# Minibinder variants against a putative 3-methyladenine DNA glycosylase

The target is a putative bacterial 3-methyladenine DNA glycosylase.

Target sequence: MDQRYKKDFYTRDVLSVAPDLVGSFLVRRFEDNRVVKGIITEVEAYRGIEDLASHASKGRTKRTEIMFANGGYAYIYLIYGIHWMLNIVTGAEDNPQAVLVRGVNGFYGPGRLTRHLRIDSSFYGEDLCVSNRLWIEKRKTRPSIKTGPRIGIDYAGEYWAGVPWRFWID

Starting binder sequence: NEEEEQAANAAEIERLVAELTRRAKGLNPANSQRISKLRHELNMAADEGLPLKDTVKAFREMLEVLKRYEREDAAQ

A model of the two together, with the target as the first chain:
């Protein structure tokens, strides 16, 4: 409980939250009480309706509703019909921002990690500040964080494809 | 059975996505962006309920478009 990030961590701007999540522990507790903790190794930041790579650029829809909440909720969506993508909502209410978790130690790739951790649509809207099955714990030390362009969003145009909003460690 | 068919379609989509990702790295930026746009549009269709078997067909067609781009780039 004391190691868990609280609401005030998540309600900061996504460009502050995303690098702070690298090196933090993604914690999954299963129904049989088995607990897996993995170090978050790679994330991407998606920032506001102006970000043409963000789902929020299409406005508020049933799918994107949780992005418009205060930070600290999980936003889950299915890509190509086959992989659940785990996103962490950040920022203030009505300021849609999220961090995509792309890698956890031992499970590189956003679809691989959610499959391994058995994260599915039932986690949409999960409150990471109080959940008994998914949360994030404070990192012990700040790692050396690399930055660069986000992956797979060239459709968003040259400017948004080029912003250095991917954060990772080797 | 239907469950096995869906699993096979999901595995094929995963394979096709990996192949497209790998091969798109060799395209010039304009063609890479065109493939990226096609992938984005296909994801939107999948989100709206496109069956997995039709998603497989769409990815296979996209790979043929990519191969055409590769041939065009090689011809310069």
């Amino acid at each position: 409980m004391d190691q868990r990030y609280k609401k005030d961590f998540y309600t900061r701007d996504v460009l502050s939250v995303a690098p702070d999540l690298v090196g933090s522990f993604l914690v999954r507790r299963f129904e049989d009480n088995r607990v897996v903790k993995g170090i978050i190794t790679e994330v991407e930041a998606y920032r506001g309706i102006e970000d043409l790579a963000s789902h929020a650029s299409k406005g508020r829809t049933k799918r994107t509703e949780i992005m418009f909440a205060n930070g600290g909720y999980a936003y889950i969506y299915l890509i190509y019909g086959i992989h659940w993508m785990l996103n962490i909502v950040t920022g203030a209410e009505d300021n849609p921002q999220a961090v995509l978790v792309r890698g956890v130690n031992g499970f590189y790739g956003p679809g691989r990690l959610t499959r391994h951790l058995r994260i599915d649509s039932s986690f949409y809207g999960e409150d990471l500040c109080v959940s008994n099955r998914l949360w994030i714990e404070k990192r012990k030390t700040r790692p050396s964080i690399k930055t660069g362009p986000r992956i797979g969003i060239d459709y968003a145009g040259e400017y948004w494809a080029g912003v250095p909003w991917r954060f990772w460690i080797d | 059975n239907e469950e096995e068919e869906q699993a096979a379609n999901a595995a094929e989509i995963e394979r096709l996505v990996a192949e497209l990702t790998r091969r798109a790295k060799g395209l010039n930026p304009a063609n890479s962006q065109r493939i990226s746009k096609l992938r984005h549009e296909l994801n939107m269709a999948a989100d709206e309920g496109l069956p997995l078997k039709d998603t497989v067909k769409a990815f296979r067609e996209m790979l043929e478009v990519l191969k055409r781009y590769e041939r065009e780039d090689a011809a310069q």

Every structure, gain, loss and neutral result described here is computed rather than measured.

## Design 1: E14→Y

E14→Y, in helix 1 of the starting binder, is predicted to be strongly deleterious. The original glutamate rests against target H83 and forms a salt bridge with target R115. Tyrosine gives up the negative charge behind that pairing, but the edited binder cannot be placed reliably on the target, so its new contacts are unknown.

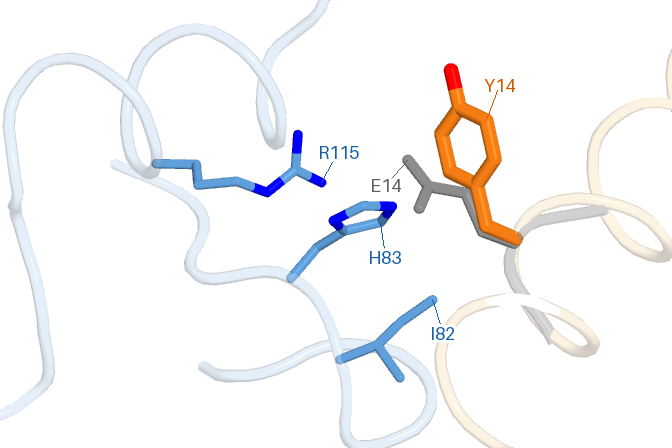
E14→Y is shown with the old side chain in gray, the new one in orange, and target I82, H83 and R115 in blue. In every panel, a dashed line is a polar contact in that particular model; the text follows the consensus of the predictions, so the two can differ.

## Design 2: S32→R + N43→S

With S32→R + N43→S, both in helix 2, the binder outperforms the start in silico and becomes the best design so far. R32 replaces a hydrogen bond to target D154 with a salt bridge. S43 stays against target Y80 but lacks the asparagine's contact with target I79 and its hydrogen bond to the Y80 backbone. Elsewhere, binder K37 meets target Y155, while binder E14 loses its hold on target H83 and R115. Charge pairing and a smaller residue 43 could each help, and this comparison cannot separate them.

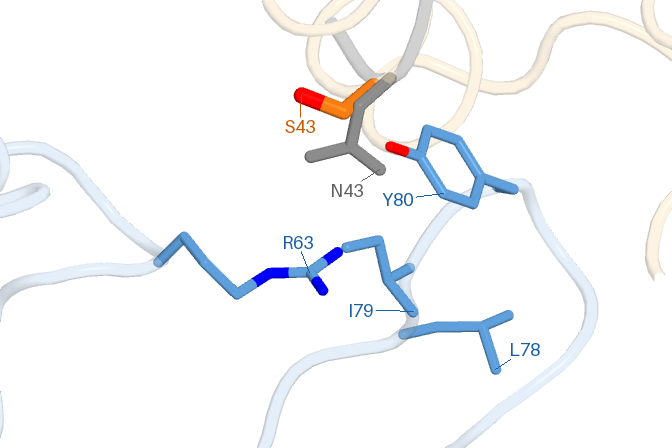
N43→S is shown with target R63, L78, I79 and Y80.

## Design 3: E14→L

Added to design 2, E14→L is computed to be unfavorable. The glutamate only grazes target I82 and H83 in this background, whereas leucine sits against both. Closer nonpolar contact therefore appears insufficient here, possibly because an acidic group better suits the neighborhood of target R115.

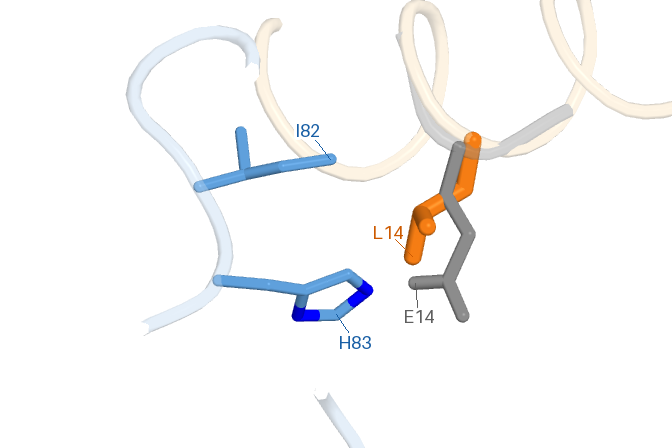
E14→L is shown with target I82 and H83.

## Design 4: E14→H + R32→E

The pair E14→H + R32→E underperforms design 2 in silico by a wide margin. H14 makes only glancing contact with target I82 and H83, as the glutamate does. E32, however, puts a negative charge beside target D154, where arginine forms a salt bridge. Repulsion is a plausible cause, although neither edit is tested alone.

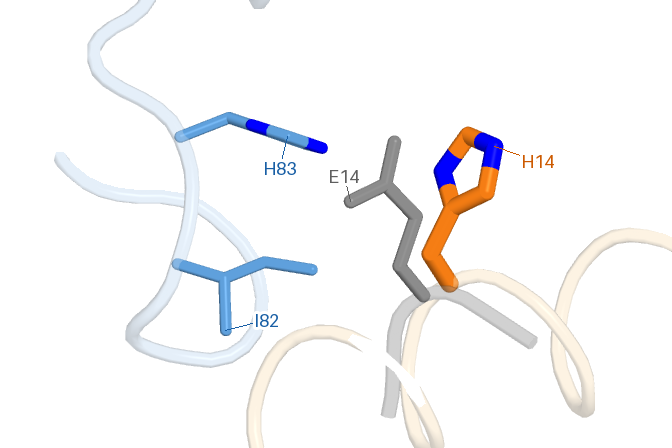
E14→H appears alongside target I82 and H83.

## Design 5: A46→L

A46→L, in helix 2, is predicted to be deleterious relative to design 2. Both alanine and leucine lie against target Y80, and binder R39 gains contact with that residue too. The contacts do not explain the decline, though the larger side chain may fit poorly where the helix approaches the target loop.

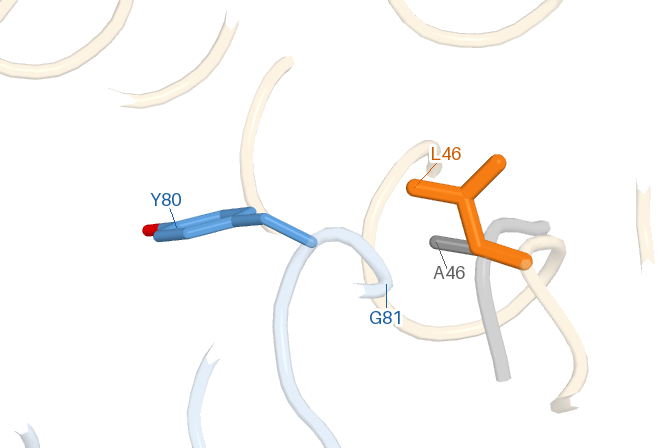
A46→L is shown with target Y80 and G81.

## Design 6: E14→Y

E14→Y, this time made in design 2, is computed to be unfavorable. Tyrosine settles against target H83, replacing the glutamate's faint contacts with target I82 and H83. As with leucine, added contact from an uncharged residue brings no benefit, and design 2 remains the best design so far.

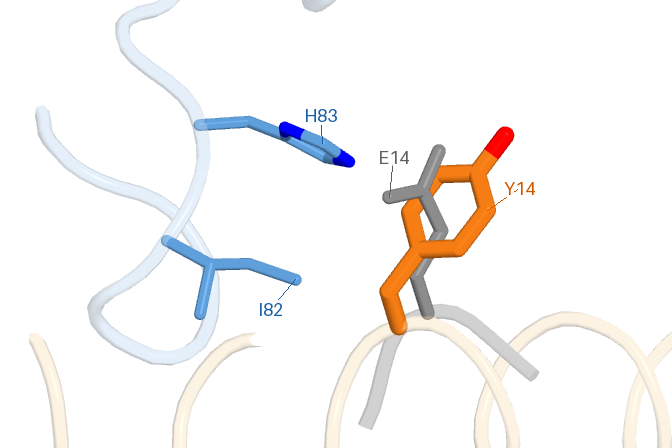
E14→Y is drawn with target I82 and H83.

## Design 7: F59→L

The helix 3 edit F59→L is predicted to be beneficial and is carried forward. Phenylalanine leans on target Y80, which the smaller leucine scarcely reaches. Meanwhile, binder I13 gains contact with Y80, and binder E14 recovers both its contact with target H83 and its salt bridge with target R115. Removing bulk from helix 3 may let helix 1 sit more closely against the target.

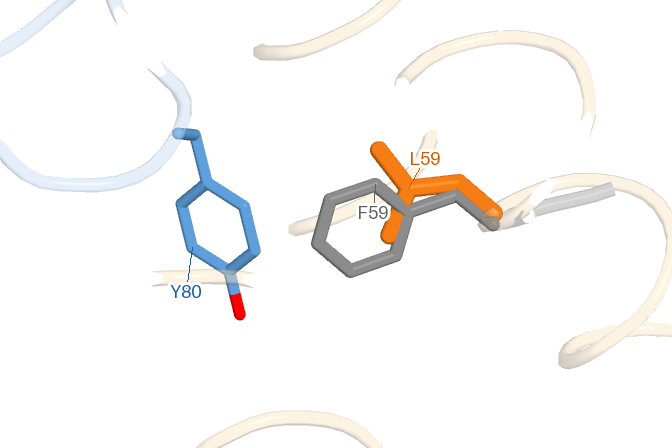
F59→L is shown with target Y80.

## Design 8: S43→D

Compared with design 7, S43→D is computed to be highly unfavorable. In design 7, S43 contacts target I79 and Y80, and its backbone hydrogen-bonds to that of Y80. Aspartate keeps both contacts and also bonds to the Y80 backbone, but neighboring binder M44 separates from target H55, R63 and Y77. A carboxylate is costly to shield from water, and accommodating one here may displace the helix.

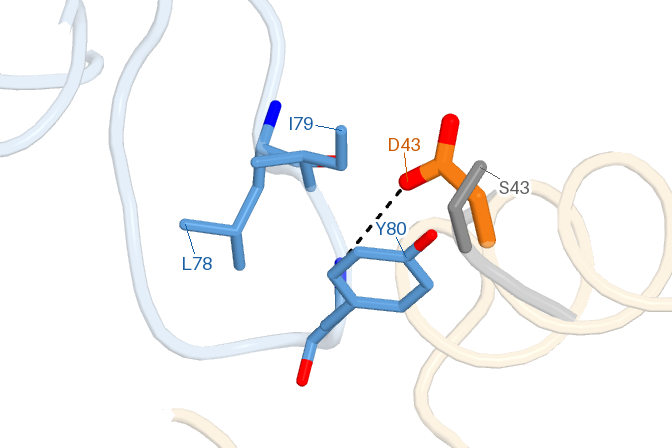
S43→D appears with target L78, I79 and Y80.

## Design 9: L42→K

L42→K, in helix 2, is predicted to be neutral and is not retained. Leucine touches target Y80, while lysine finds no consistent partner. Binder D47 gains contact with target L78 and a hydrogen bond to its backbone, and binder T55 meets target Y80. In exchange, D47 no longer lies against target R63, and binder E14 loses target H83 and R115. These shifts may roughly cancel.

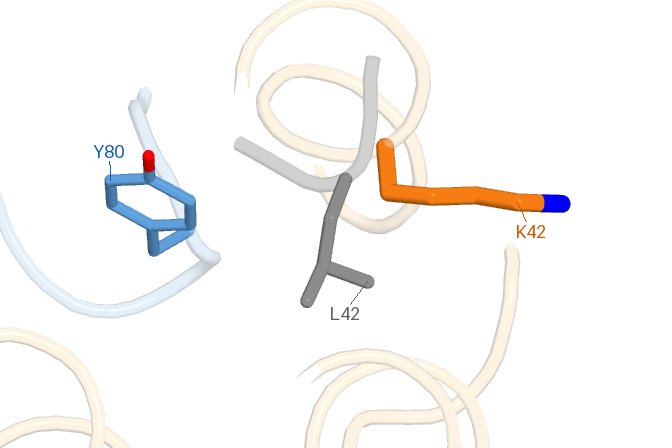
L42→K is drawn with target Y80.

## Design 10: H40→Y

With H40→Y in helix 2, the binder performs about as well as design 7 in silico, so histidine stays. Both rings rest against target Y155, and tyrosine also reaches target H55. The position seems to accept either aromatic side chain, with no evident advantage from the extra contact.

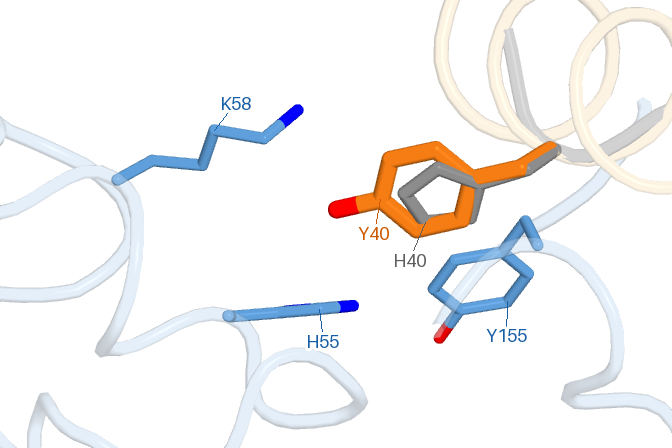
H40→Y is shown with target H55, K58 and Y155.

## Design 11: S43→N + D47→G

Together, the helix 2 edits S43→N + D47→G underperform design 7 in silico. N43 keeps the contacts with target I79 and Y80 and hydrogen-bonds to the Y80 backbone, in place of serine's bond between backbones. G47 gives up the aspartate's salt bridge with target R63 and only brushes R63 and target L78. Binder T55 gains target Y80, while binder M44 loses target H55 and Y77. From this comparison alone, either edit could be responsible.

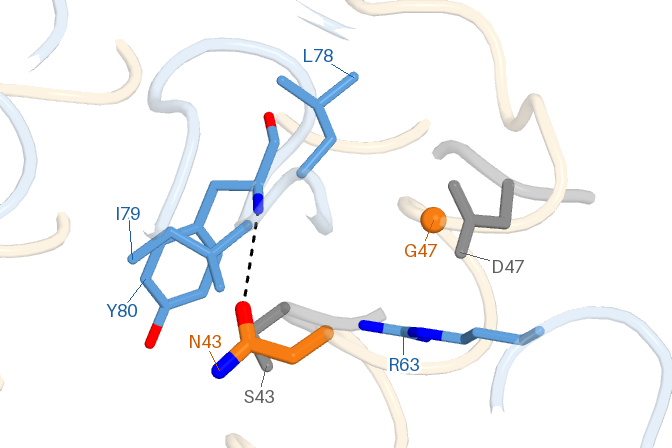
S43→N + D47→G is shown with target R63, L78, I79 and Y80.

## Design 12: E14→A

E14→A is predicted to be strongly deleterious in design 7. There, glutamate contacts target I82 and H83 and pairs with target R115, whereas alanine retains just a trace of the I82 contact. Binder S43 also loses its backbone hydrogen bond to target Y80, and binder M44 leaves target H55 and Y77. These losses on helix 2 suggest that E14 helps position the binder as a whole.

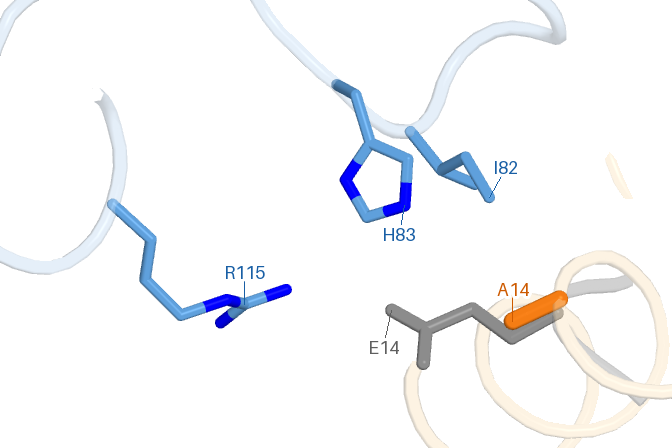
E14→A appears with target I82, H83 and R115.

## Design 13: A46→V

A46→V greatly underperforms design 7 in silico. Valine still touches target Y80, but binder S43 loses target I79 and its backbone hydrogen bond to Y80, and binder M44 loses target Y77. Valine branches close to the backbone and favors helices less than alanine does, so it may wedge helix 2 away from the loop or distort it.

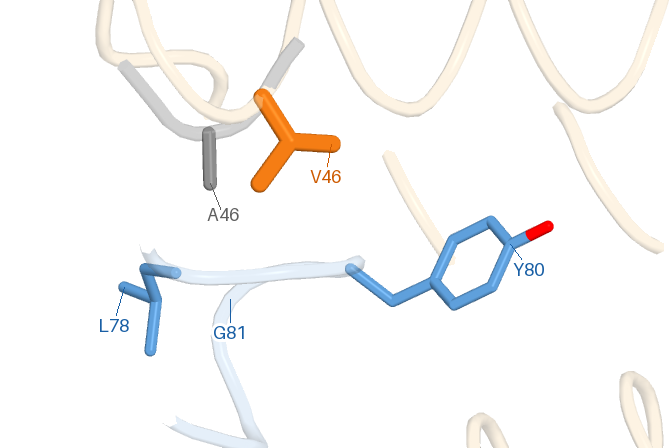
A46→V is shown with target L78, Y80 and G81.

## Design 14: S36→V

S36→V, in helix 2, is computed to be highly unfavorable against design 7. Serine nestles against target D154 and Y155 and hydrogen-bonds to their backbone. Valine touches both but has no hydroxyl to make those bonds, which probably accounts for much of the loss. Binder Q33 gains a bond to the D154 backbone and binder R39 gains contact with target Y80, while binder R32 and S43 lose close contact with target D154 and I79, respectively.

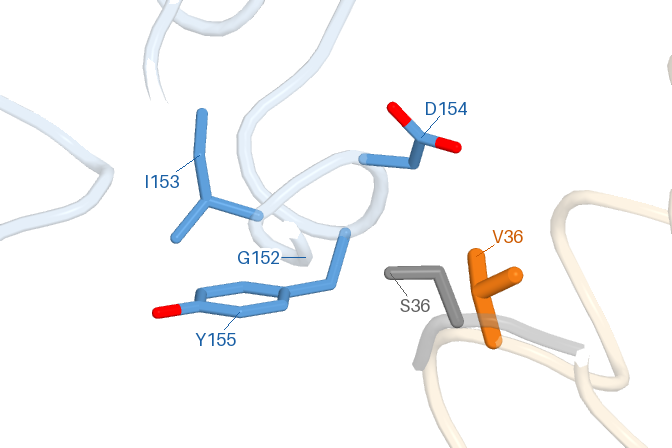
S36→V is drawn with target G152, I153, D154 and Y155.

## Design 15: D47→G

On its own, D47→G is predicted to be beneficial, and this variant replaces design 7 as the best design so far. The aspartate's contact and salt bridge with target R63 give way to light contacts with target L78, Y80 and G81, and binder L59 now rests against Y80. Removing the side chain may let the binder fit around this loop well enough to outweigh the lost pairing. Design 11 differs from this one only by N43, which ties its poorer result to the asparagine.

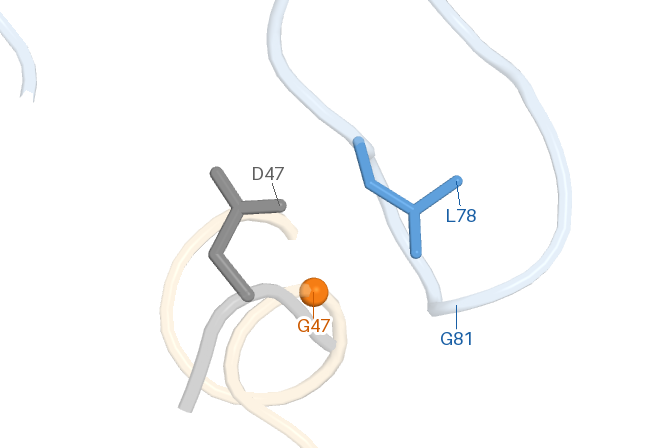
D47→G is shown with target L78 and G81, with the old binder superimposed on the new pose.

## Design 16: A10→V + S43→F

Relative to design 15, A10→V + S43→F is computed to be strongly unfavorable. In helix 1, V10 firms up alanine's marginal contact with target I82. F43 spans target H55, Y77, I79 and Y80 but lacks serine's backbone hydrogen bond. Binder E14 gains a hydrogen bond to target H83, while binder M44, L52 and L59 lose target Y77, I82 and Y80, respectively. The large ring may prop the interface apart, although a contribution from V10 cannot be excluded.

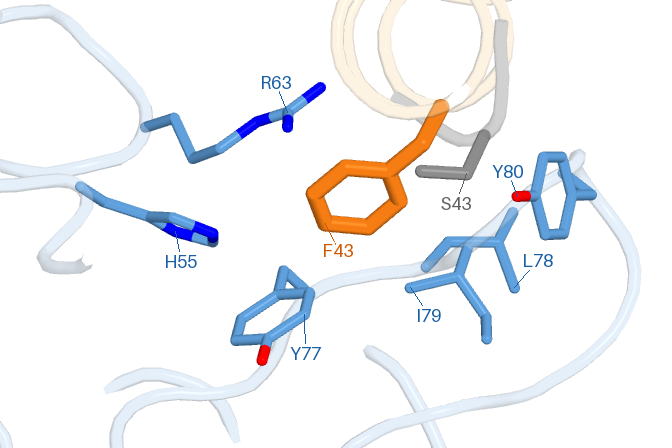
S43→F appears with target H55, R63, Y77, L78, I79 and Y80.

## Design 17: A46→I

A46→I is predicted to be highly deleterious in design 15. Isoleucine keeps alanine's contact with target Y80 and adds target G81. Binder E48 trades its salt bridge with target R63 for contact with target W84 and a hydrogen bond to target S121. This rearrangement suggests that branched bulk at position 46 shifts this part of helix 2.

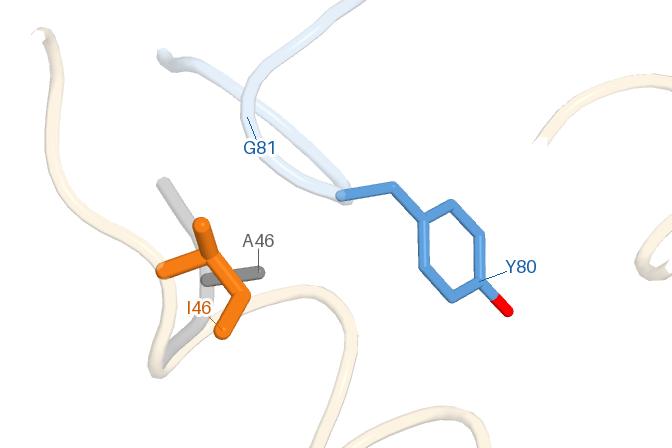
A46→I is shown with target Y80 and G81.

## Final design: S32→R + N43→S + D47→G + F59→L

Design 15 is the best overall. It far outperforms the start in silico, and its interface is predicted with confidence.

Final binder sequence: NEEEEQAANAAEIERLVAELTRRAKGLNPANRQRISKLRHELSMAAGEGLPLKDTVKALREMLEVLKRYEREDAAQ

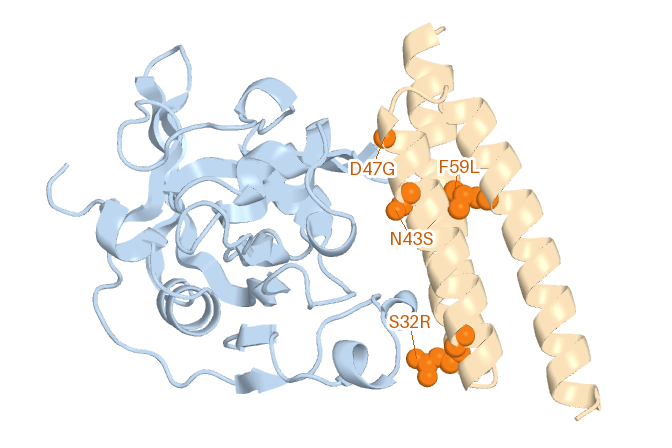
The whole final complex shows the target in pale blue, the binder in pale orange, and the side chains that differ from the start as orange spheres.

## What the predictions favor against this target

The predictions favor a close fit around target Y80. Binder I13, V17, A46 and L59 provide nonpolar surfaces for it, R39 hydrogen-bonds to it, and S43 pairs with its backbone. On the flanks, binder L52 covers target G81 and I82, binder M44 lies against target H55, R63 and Y77, and binder E48 forms a salt bridge with R63.

Near the target's Y80 loop, smaller binder residues are preferred: serine over asparagine or aspartate at 43, glycine over aspartate at 47, and leucine over phenylalanine at 59. At 46, alanine does better than leucine and far better than valine or isoleucine.

At target D154 and Y155, the predictions favor a small hydroxyl side chain at binder position 36 and accept histidine or tyrosine at 40. A positive charge at 32 appears preferable to a negative one, though that evidence comes only from paired edits. Glutamate at binder position 14 fares better than tyrosine, leucine or alanine, even though its salt bridge with target R115 comes and goes and the final model shows only its contact with target H83.

The changes to avoid are those that add bulk at binder positions 43 or 46, remove the hydroxyl at 36, or replace E14. Several such edits create new contacts, yet are computed to make the design worse.